Editing a minibinder for a bacterial integrase domain

The binder covers a mostly helical surface of its target, a bacterial integrase SAM-like N-terminal domain-containing protein. Hydrophobic side chains lie among polar and charged ones there, and two helices of the 93-residue binder rest against them. All structures and effects on binding described here are computed, and none has been measured.

Target: MNEQKQLSEVIDLWKIDKKQYVKKSSFSAYTLLIENHLLPNFGNKIAIEEADVQNFVFQKLETGLSHKTIKDILIVLKMILKFGAKNKWLQYTPFDIQFPTEREKHTIEVLTKSDQKK

Starting binder: SEDDEDIDARMRETFKRYIRESAQMMRRQFREMRRALRSGSVSREERRRIRRESERYMRMLEKMLAYVDPEDEELIELIKETMKEAREVLRMA

Modelled complex:
């Protein structure tokens, strides 16, 4: 009988593996994104359903995160799920997530000289 | 493998973008909270919510600061400025 793992357990193993291959600054970036977004929303789950991921996206959009930031967080989730599936700890079914059309509010006051200094 | 370093660099940029977006959202929330608290019309229940929310934001900011590259002075300054605003709300609540 194969031992199934919660996502939090797969994350722990993924981090041990990933730490060997990346710079400390990259590992810190992954760890913060995991701790603030993935663990609270999915850590106790054995299976990640497309509807749960879709709801996660809508919730994060409401907190003010951009499409780009949320899509990148989903990339981390997919890396972990593929790792877990490869090791037979969980089942991964690819999900197709819908993002609303991003209509930028063009507020000229948002574009200041401080935004251009790099 | 050959694209792994590109993805890692992308995630370092995502980390910074997330912090900036979070700080921007928090600062908007702090402005609204200060305005409400100054009005004198905030109920005890709403005052408790403001305190809990601001304490939660402070813990998030402290965590972010622990992960930021110490050489990223601009990001550190943004986080510290946002923490100052959280402390101001906590003093008022």
């Amino acid at each position: 009988m194969n031992e199934q793992k919660q996502l939090s357990e797969v994350i722990d193993l993924w981090k041990i593996d990933k730490k060997q291959y990346v710079k400390k600054s990259s590992f810190s970036a992954y760890t913060l994104l995991i701790e603030n977004h993935l663990l609270p929303n999915f850590g106790n789950k054995i299976a990640i359903e497309e509807a749960d991921v879709q709801n996660f996206v809508f919730q994060k959009l409401e907190t003010g995160l951009s499409h780009k930031t949320i899509k990148d967080i989903l990339i981390v989730l997919k890396m972990i799920l593929k790792f877990g599936a490869k090791n037979k700890w969980l089942q991964y079914t690819p999900f197709d997530i819908q993002f609303p059309t991003e209509r930028e509010k063009h507020t000229i006051e948002v574009l200041t000289k401080s935004d251009q200094k790099k | 493998s050959e694209d792994d370093e590109d993805i890692d660099a992308r995630m370092r940029e995502t980390f910074k973008r997330y912090i900036r977006e979070s700080a921007q959202m928090m600062r908007r929330q702090f402005r609204e909270m200060r305005r409400a608290l100054r009005s004198g019309s905030v109920s005890r229940e709403e005052r408790r919510r403001i305190r809990r929310e601001s304490e939660r934001y402070m813990r998030m900011l402290e965590k972010m600061l622990a992960y930021v590259d110490p050489e990223d002075e601009e990001l550190i300054e943004l986080i510290k400025e946002t923490m100052k605003e959280a402390r101001e709300v906590l003093r008022m609540a």

Each round edits the baseline, the best binder so far, and is compared with it.

Round 1. What does E21L do? Binder Glu21, on the first helix, lies against the target's Leu65 and Ser66 and hydrogen-bonds to Ser66 and Thr69.

Prediction: Computed binding drops sharply. Leucine makes no lasting contact and cannot replace those hydrogen bonds, which probably contributes. The baseline stays.

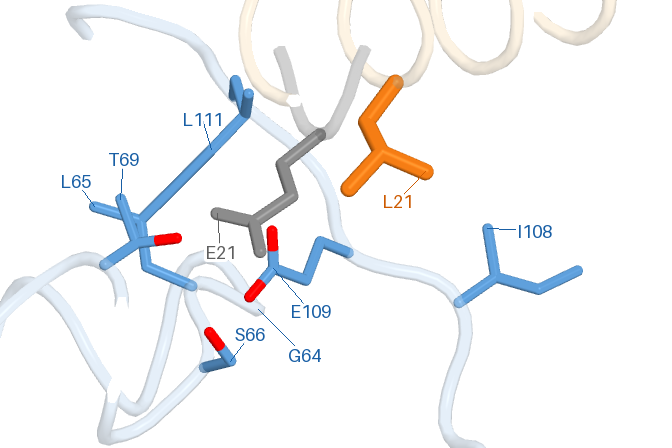
E21L near target Leu65, Ser66 and Thr69, with the old side chain gray, the new one orange and the target blue. Here and below, any dashes link polar atoms that lie close in one sampled model; only those that persist from model to model count as bonds in the text.

Round 2. How does E21T fare, replacing the same link to target Ser66 and Thr69?

Prediction: The effect is strongly negative, and the edit is dropped. Threonine can hydrogen-bond but finds no stable partner, likely because it is too short.

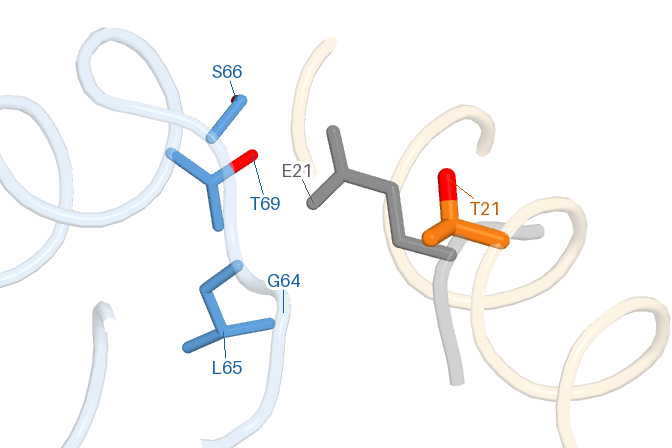
E21T near target Leu65, Ser66 and Thr69.

Round 3. What follows from I7L, where the first helix meets the target's Met79?

Prediction: Computed binding is essentially unchanged. Leucine, similarly sized and hydrophobic, keeps the contact. The baseline retains isoleucine.

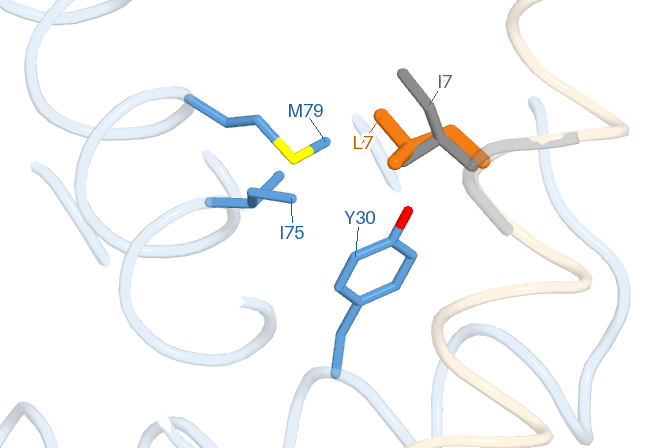
I7L near target Tyr30, Ile75 and Met79.

Round 4. What about D8W/M11R/F15V/M64I? Binder Asp8 forms a salt bridge with target Lys18 and a hydrogen bond with Tyr30. Binder Met11 nestles among target Tyr30, Asp72, Ile75 and Val76. The binder's Phe15 touches target Ala29 and Leu32, while its Met64 grazes that leucine.

Prediction: The modelled interface deteriorates badly, and the binder cannot be reliably placed. Putting charge into methionine's largely hydrophobic site and removing the salt bridge are plausible causes, though neither is isolated. Nothing carries forward.

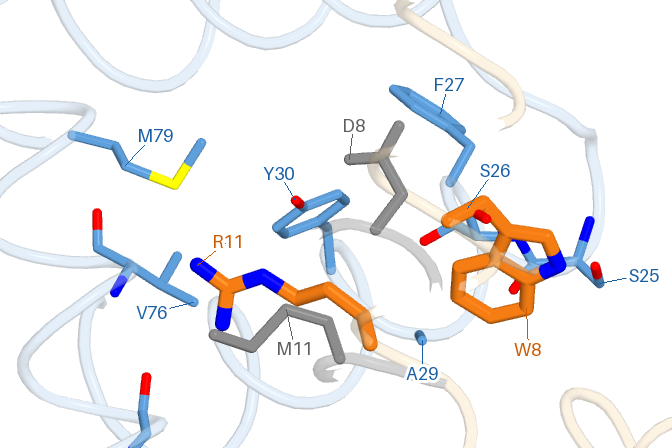
M11R and D8W, laid onto the earlier pose, near target Ser26, Tyr30, Asp72 and Val76.

Round 5. How does R17I/E21R/M25I/E74K compare? Binder Arg17 bonds to target Thr69 and Asp72 but sits near the like-charged Lys68. The binder's Glu21 holds target Ser66 and Thr69, its Met25 brushes target Thr63, and its Glu74 has no partner.

Prediction: Computed binding goes down steeply. The new arginine reaches the backbone of target Gly64, and of the other new residues only Ile17 makes contact, with target Lys68. Lost polar bonds may be responsible. The set is discarded.

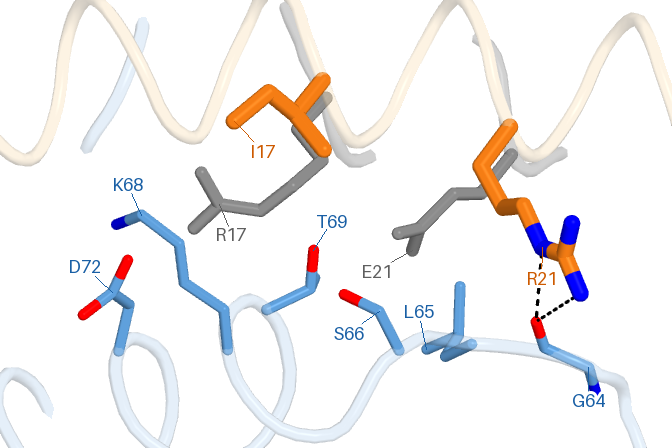
E21R and R17I near target Gly64, Ser66, Lys68, Thr69 and Asp72.

Round 6. What does Y18E/I19L bring? Binder Tyr18 lies against target Leu32, Leu33, His37 and Leu65 and hydrogen-bonds to Asn36. Binder Ile19 also touches target Leu32.

Prediction: The effect is large and negative, so the baseline stands. Glutamate bonds to target His37, and the new leucine loses contact. A charge may suit this leucine-rich patch poorly, but either edit could contribute.

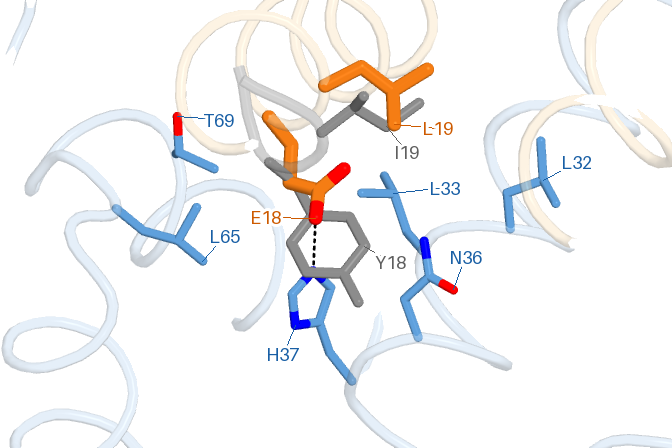
Y18E and I19L near target Leu32, Leu33, Asn36 and His37.

Round 7. What happens with F15V/R17A/E21F/K63L? The first three sites face target Ala29, Asp72 and Ser66, respectively. Binder Lys63, on the second helix, bonds to target Glu35 and Asn36.

Prediction: The modelled interface holds level, and the set is not adopted. Valine touches target Ala29 and Leu33, alanine loses contact, and leucine rests against target Glu35. Phenylalanine covers target Gly64 and Leu65, perhaps offsetting the lost hydrogen bonds in a way leucine and threonine at position 21 could not.

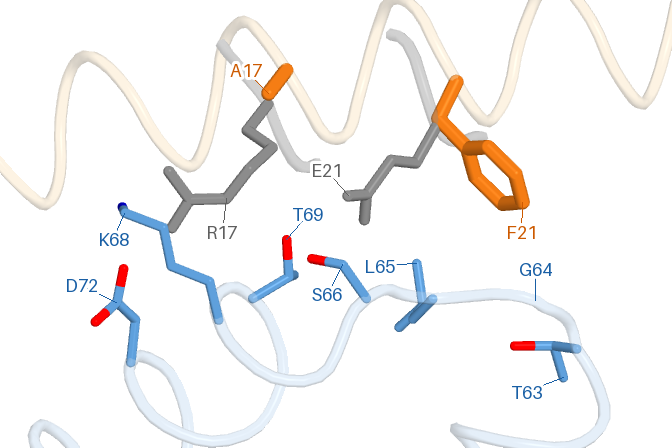
E21F and R17A near target Gly64, Leu65, Ser66 and Asp72.

Round 8. What is the effect of M60E, at a second-helix site with no regular target contact?

Prediction: Computed binding goes up, and this becomes the baseline. Glutamate has no regular partner here either, so contacts do not explain the gain.

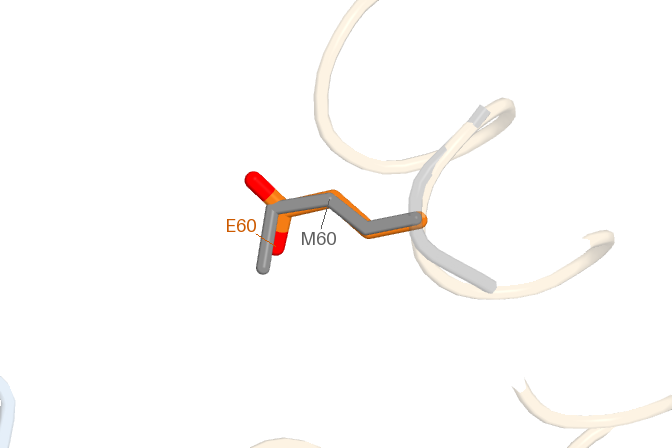
M60E, with no target residue close enough to draw.

Round 9. How does D8H/Y18H/Q24M/Y67W fare? Binder Asp8 pairs with target Lys18, and binder Tyr18 covers the leucine patch. The binder's Gln24 is free, while its Tyr67 touches target Ser28, Thr31 and Leu32 and bonds to Glu35.

Prediction: The modelled interface deteriorates greatly. Histidine at 8 keeps the hydrogen bond to target Tyr30 but loses the salt bridge. Histidine at 18 trades the leucines for target His37 and Thr69, tryptophan touches Glu35 without bonding, and methionine stays free. These changes may add up, and none is kept.

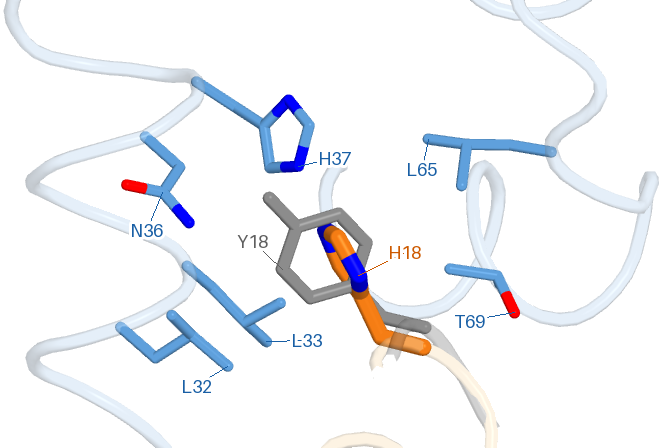
Y18H near target Leu32, Leu33, His37 and Thr69.

Round 10. What about F15W/R17M/K63H/Y67L? The binder's Phe15, Lys63 and Tyr67 surround target Leu32, the latter two also bonding to Glu35, while binder Arg17 pairs with target Asp72.

Prediction: The effect is severely negative, with no trustworthy binding arrangement to show which edit matters. The baseline remains.

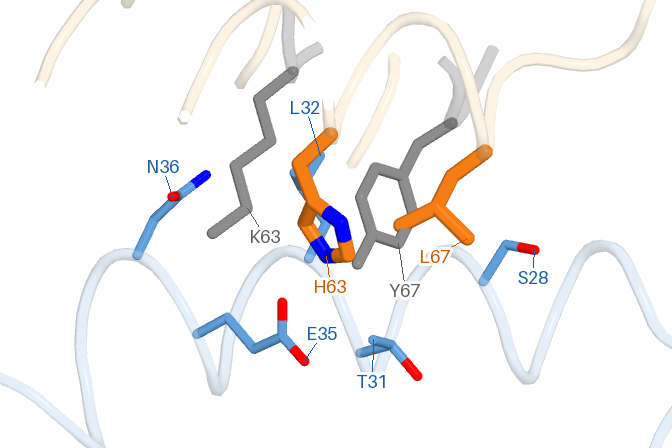
Y67L and K63H near target Thr31, Leu32, Glu35 and Asn36.

Round 11. What does R34M do, at a first-helix site that does not engage the target?

Prediction: Computed binding stays about the same, consistent with methionine also making no contact. The edit is left out.

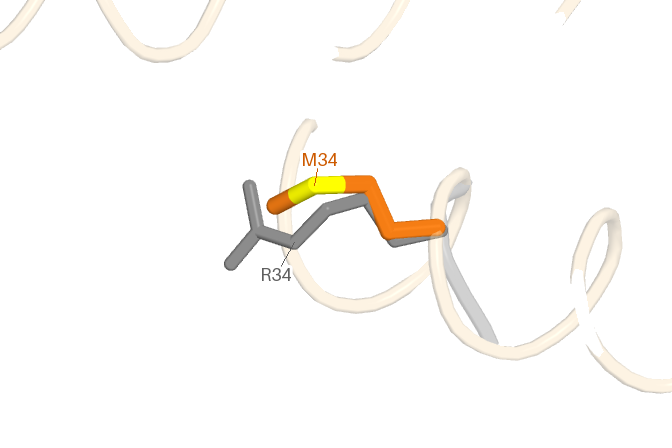
R34M, with the old binder laid onto the new pose and no target residue close enough to draw.

Round 12. What follows from A9E/R12V/F15A/R35E? Binder Arg12 touches target Ser25 and bonds to Ser26, close to the positive Lys23. Binder Phe15 meets target Ala29 and Leu32, and the binder's Ala9 and Arg35 are unengaged.

Prediction: The modelled interface improves, and all four edits join the baseline. Glutamate at 9 forms a salt bridge with target Lys23, while valine keeps touching both serines without arginine's charge. Alanine retains target Ala29, and position 35 remains free. Better charge matching is a likely reason, although no edit is isolated.

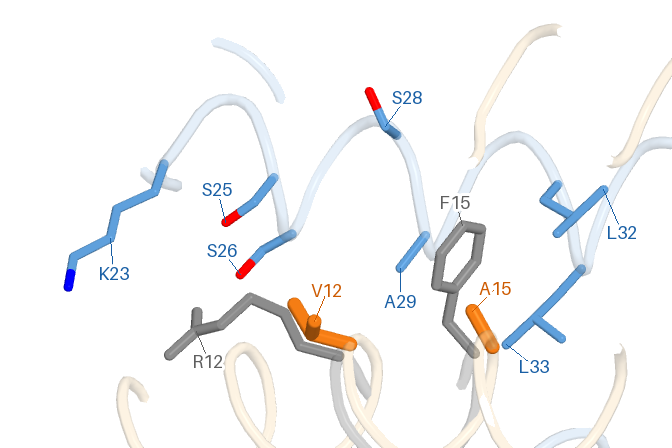
R12V and F15A near target Lys23, Ser25, Ser26 and Ala29.

Round 13. How does R17M fare alone, replacing the arginine beside target Lys68, Thr69 and Asp72?

Prediction: The effect is neutral, and arginine stays. Methionine touches only target Lys68. Relief from charge repulsion may balance the lost bonds.

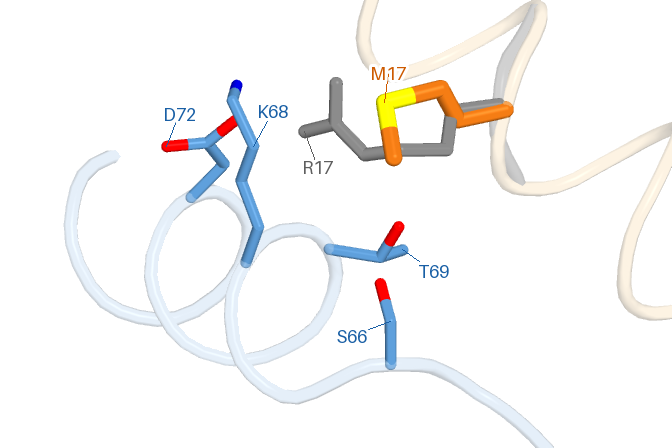
R17M near target Lys68, Thr69 and Asp72.

Round 14. What does I19L/Y67D do? Both binder sites touch target Leu32, and the tyrosine also reaches Ser28 and Thr31.

Prediction: Computed binding goes down, and the pair is rejected. Both new residues touch target Leu32, but the other tyrosine contacts vanish, as does binder Lys63's salt bridge to target Glu35. Aspartate may be too small or too negative here, though I19L could share the blame.

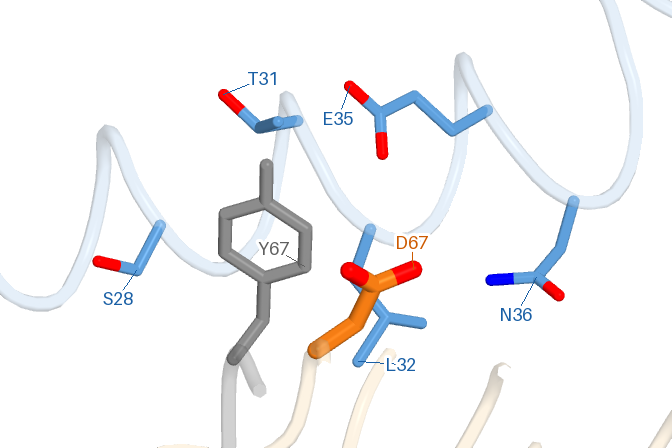
Y67D near target Ser28, Thr31, Leu32 and Glu35.

Round 15. How does E5M/M25F compare? Binder Glu5 is in a loop without target contacts, and binder Met25 rests against target Thr63.

Prediction: The effect is positive, and both edits enter the baseline. The new methionine stays free, while phenylalanine spreads across target Glu62, Thr63 and Gly64. That broader contact is the likelier cause, though it is not tested separately.

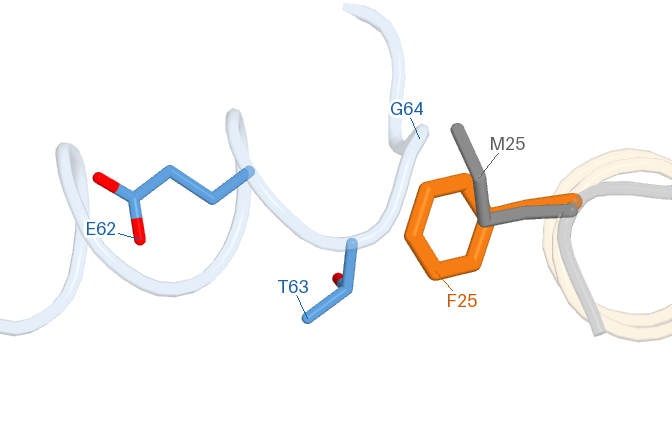
M25F near target Glu62, Thr63 and Gly64.

Round 16. What about E60Y? In the current baseline, binder Glu60 touches target Asn36 and hydrogen-bonds to it through the backbone.

Prediction: The modelled interface deteriorates, so glutamate stays. Tyrosine only skims that asparagine. Since glutamate also outperforms methionine, this site may prefer a negative side chain.

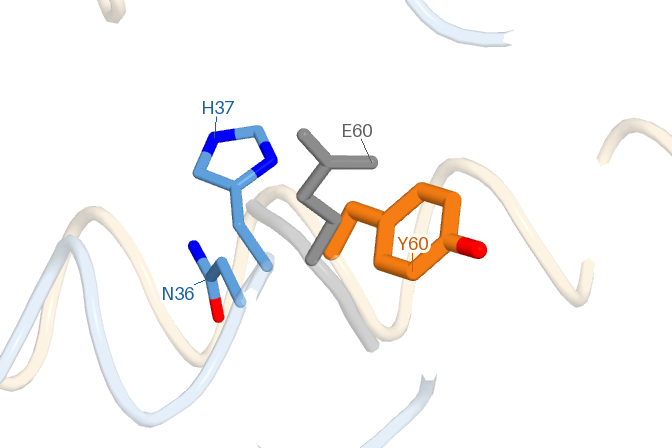
E60Y near target Asn36 and His37.

Round 17. What happens with Y18A, replacing the ring that contacts target Leu32, Leu33, Asn36, His37 and Leu65?

Prediction: Computed binding shows little change, and the baseline is kept. Alanine makes only glancing contacts, while binder Thr14 now touches target Leu33. The ring appears dispensable, so the losses in rounds 6 and 9 more likely reflect the polar replacements or their companion edits.

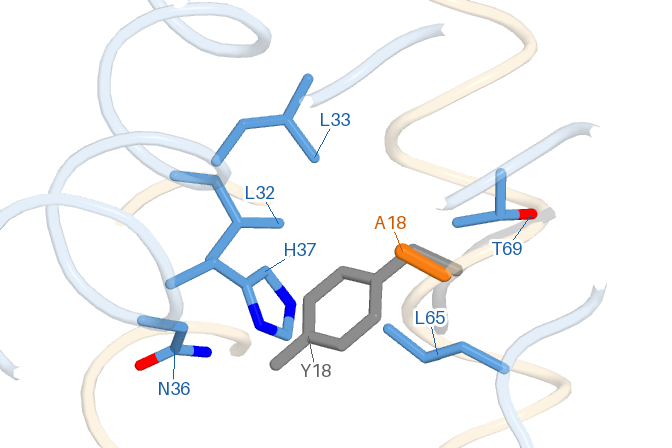
Y18A near target Leu32, Leu33, His37 and Leu65.

The best design overall comes from round 15 and carries E5M/A9E/R12V/F15A/M25F/R35E/M60E. Its predicted binding is far better than the starting binder's, and its interface is modelled with confidence.

Final binder: SEDDMDIDERMVETAKRYIRESAQFMRRQFREMREALRSGSVSREERRRIRRESERYMRELEKMLAYVDPEDEELIELIKETMKEAREVLRMA

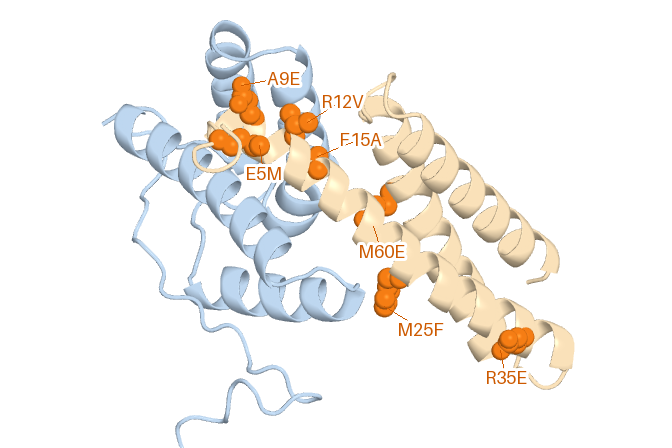
The final complex, with the target pale blue, the binder pale orange and the changed side chains as orange spheres.

The predictions favor glutamate at binder position 21, bonding to target Ser66 and Thr69, and at position 60, near target Asn36. These have the clearest single-edit support. Combined edits suggest keeping binder Asp8 against target Lys18, Met11 in its hydrophobic site, and Tyr67 beside target Leu32. They also favor an acid at 9 and an uncharged residue at 12 near target Lys23, and an aromatic ring at 25 over target Thr63.

Binder position 7 tolerates leucine, 17 methionine and 18 alanine, and a small residue suffices at 15. The predictions discourage leucine or threonine at 21 and tyrosine at 60. More tentatively, they argue against charge at 11 or 67 and against glutamate or histidine at 18.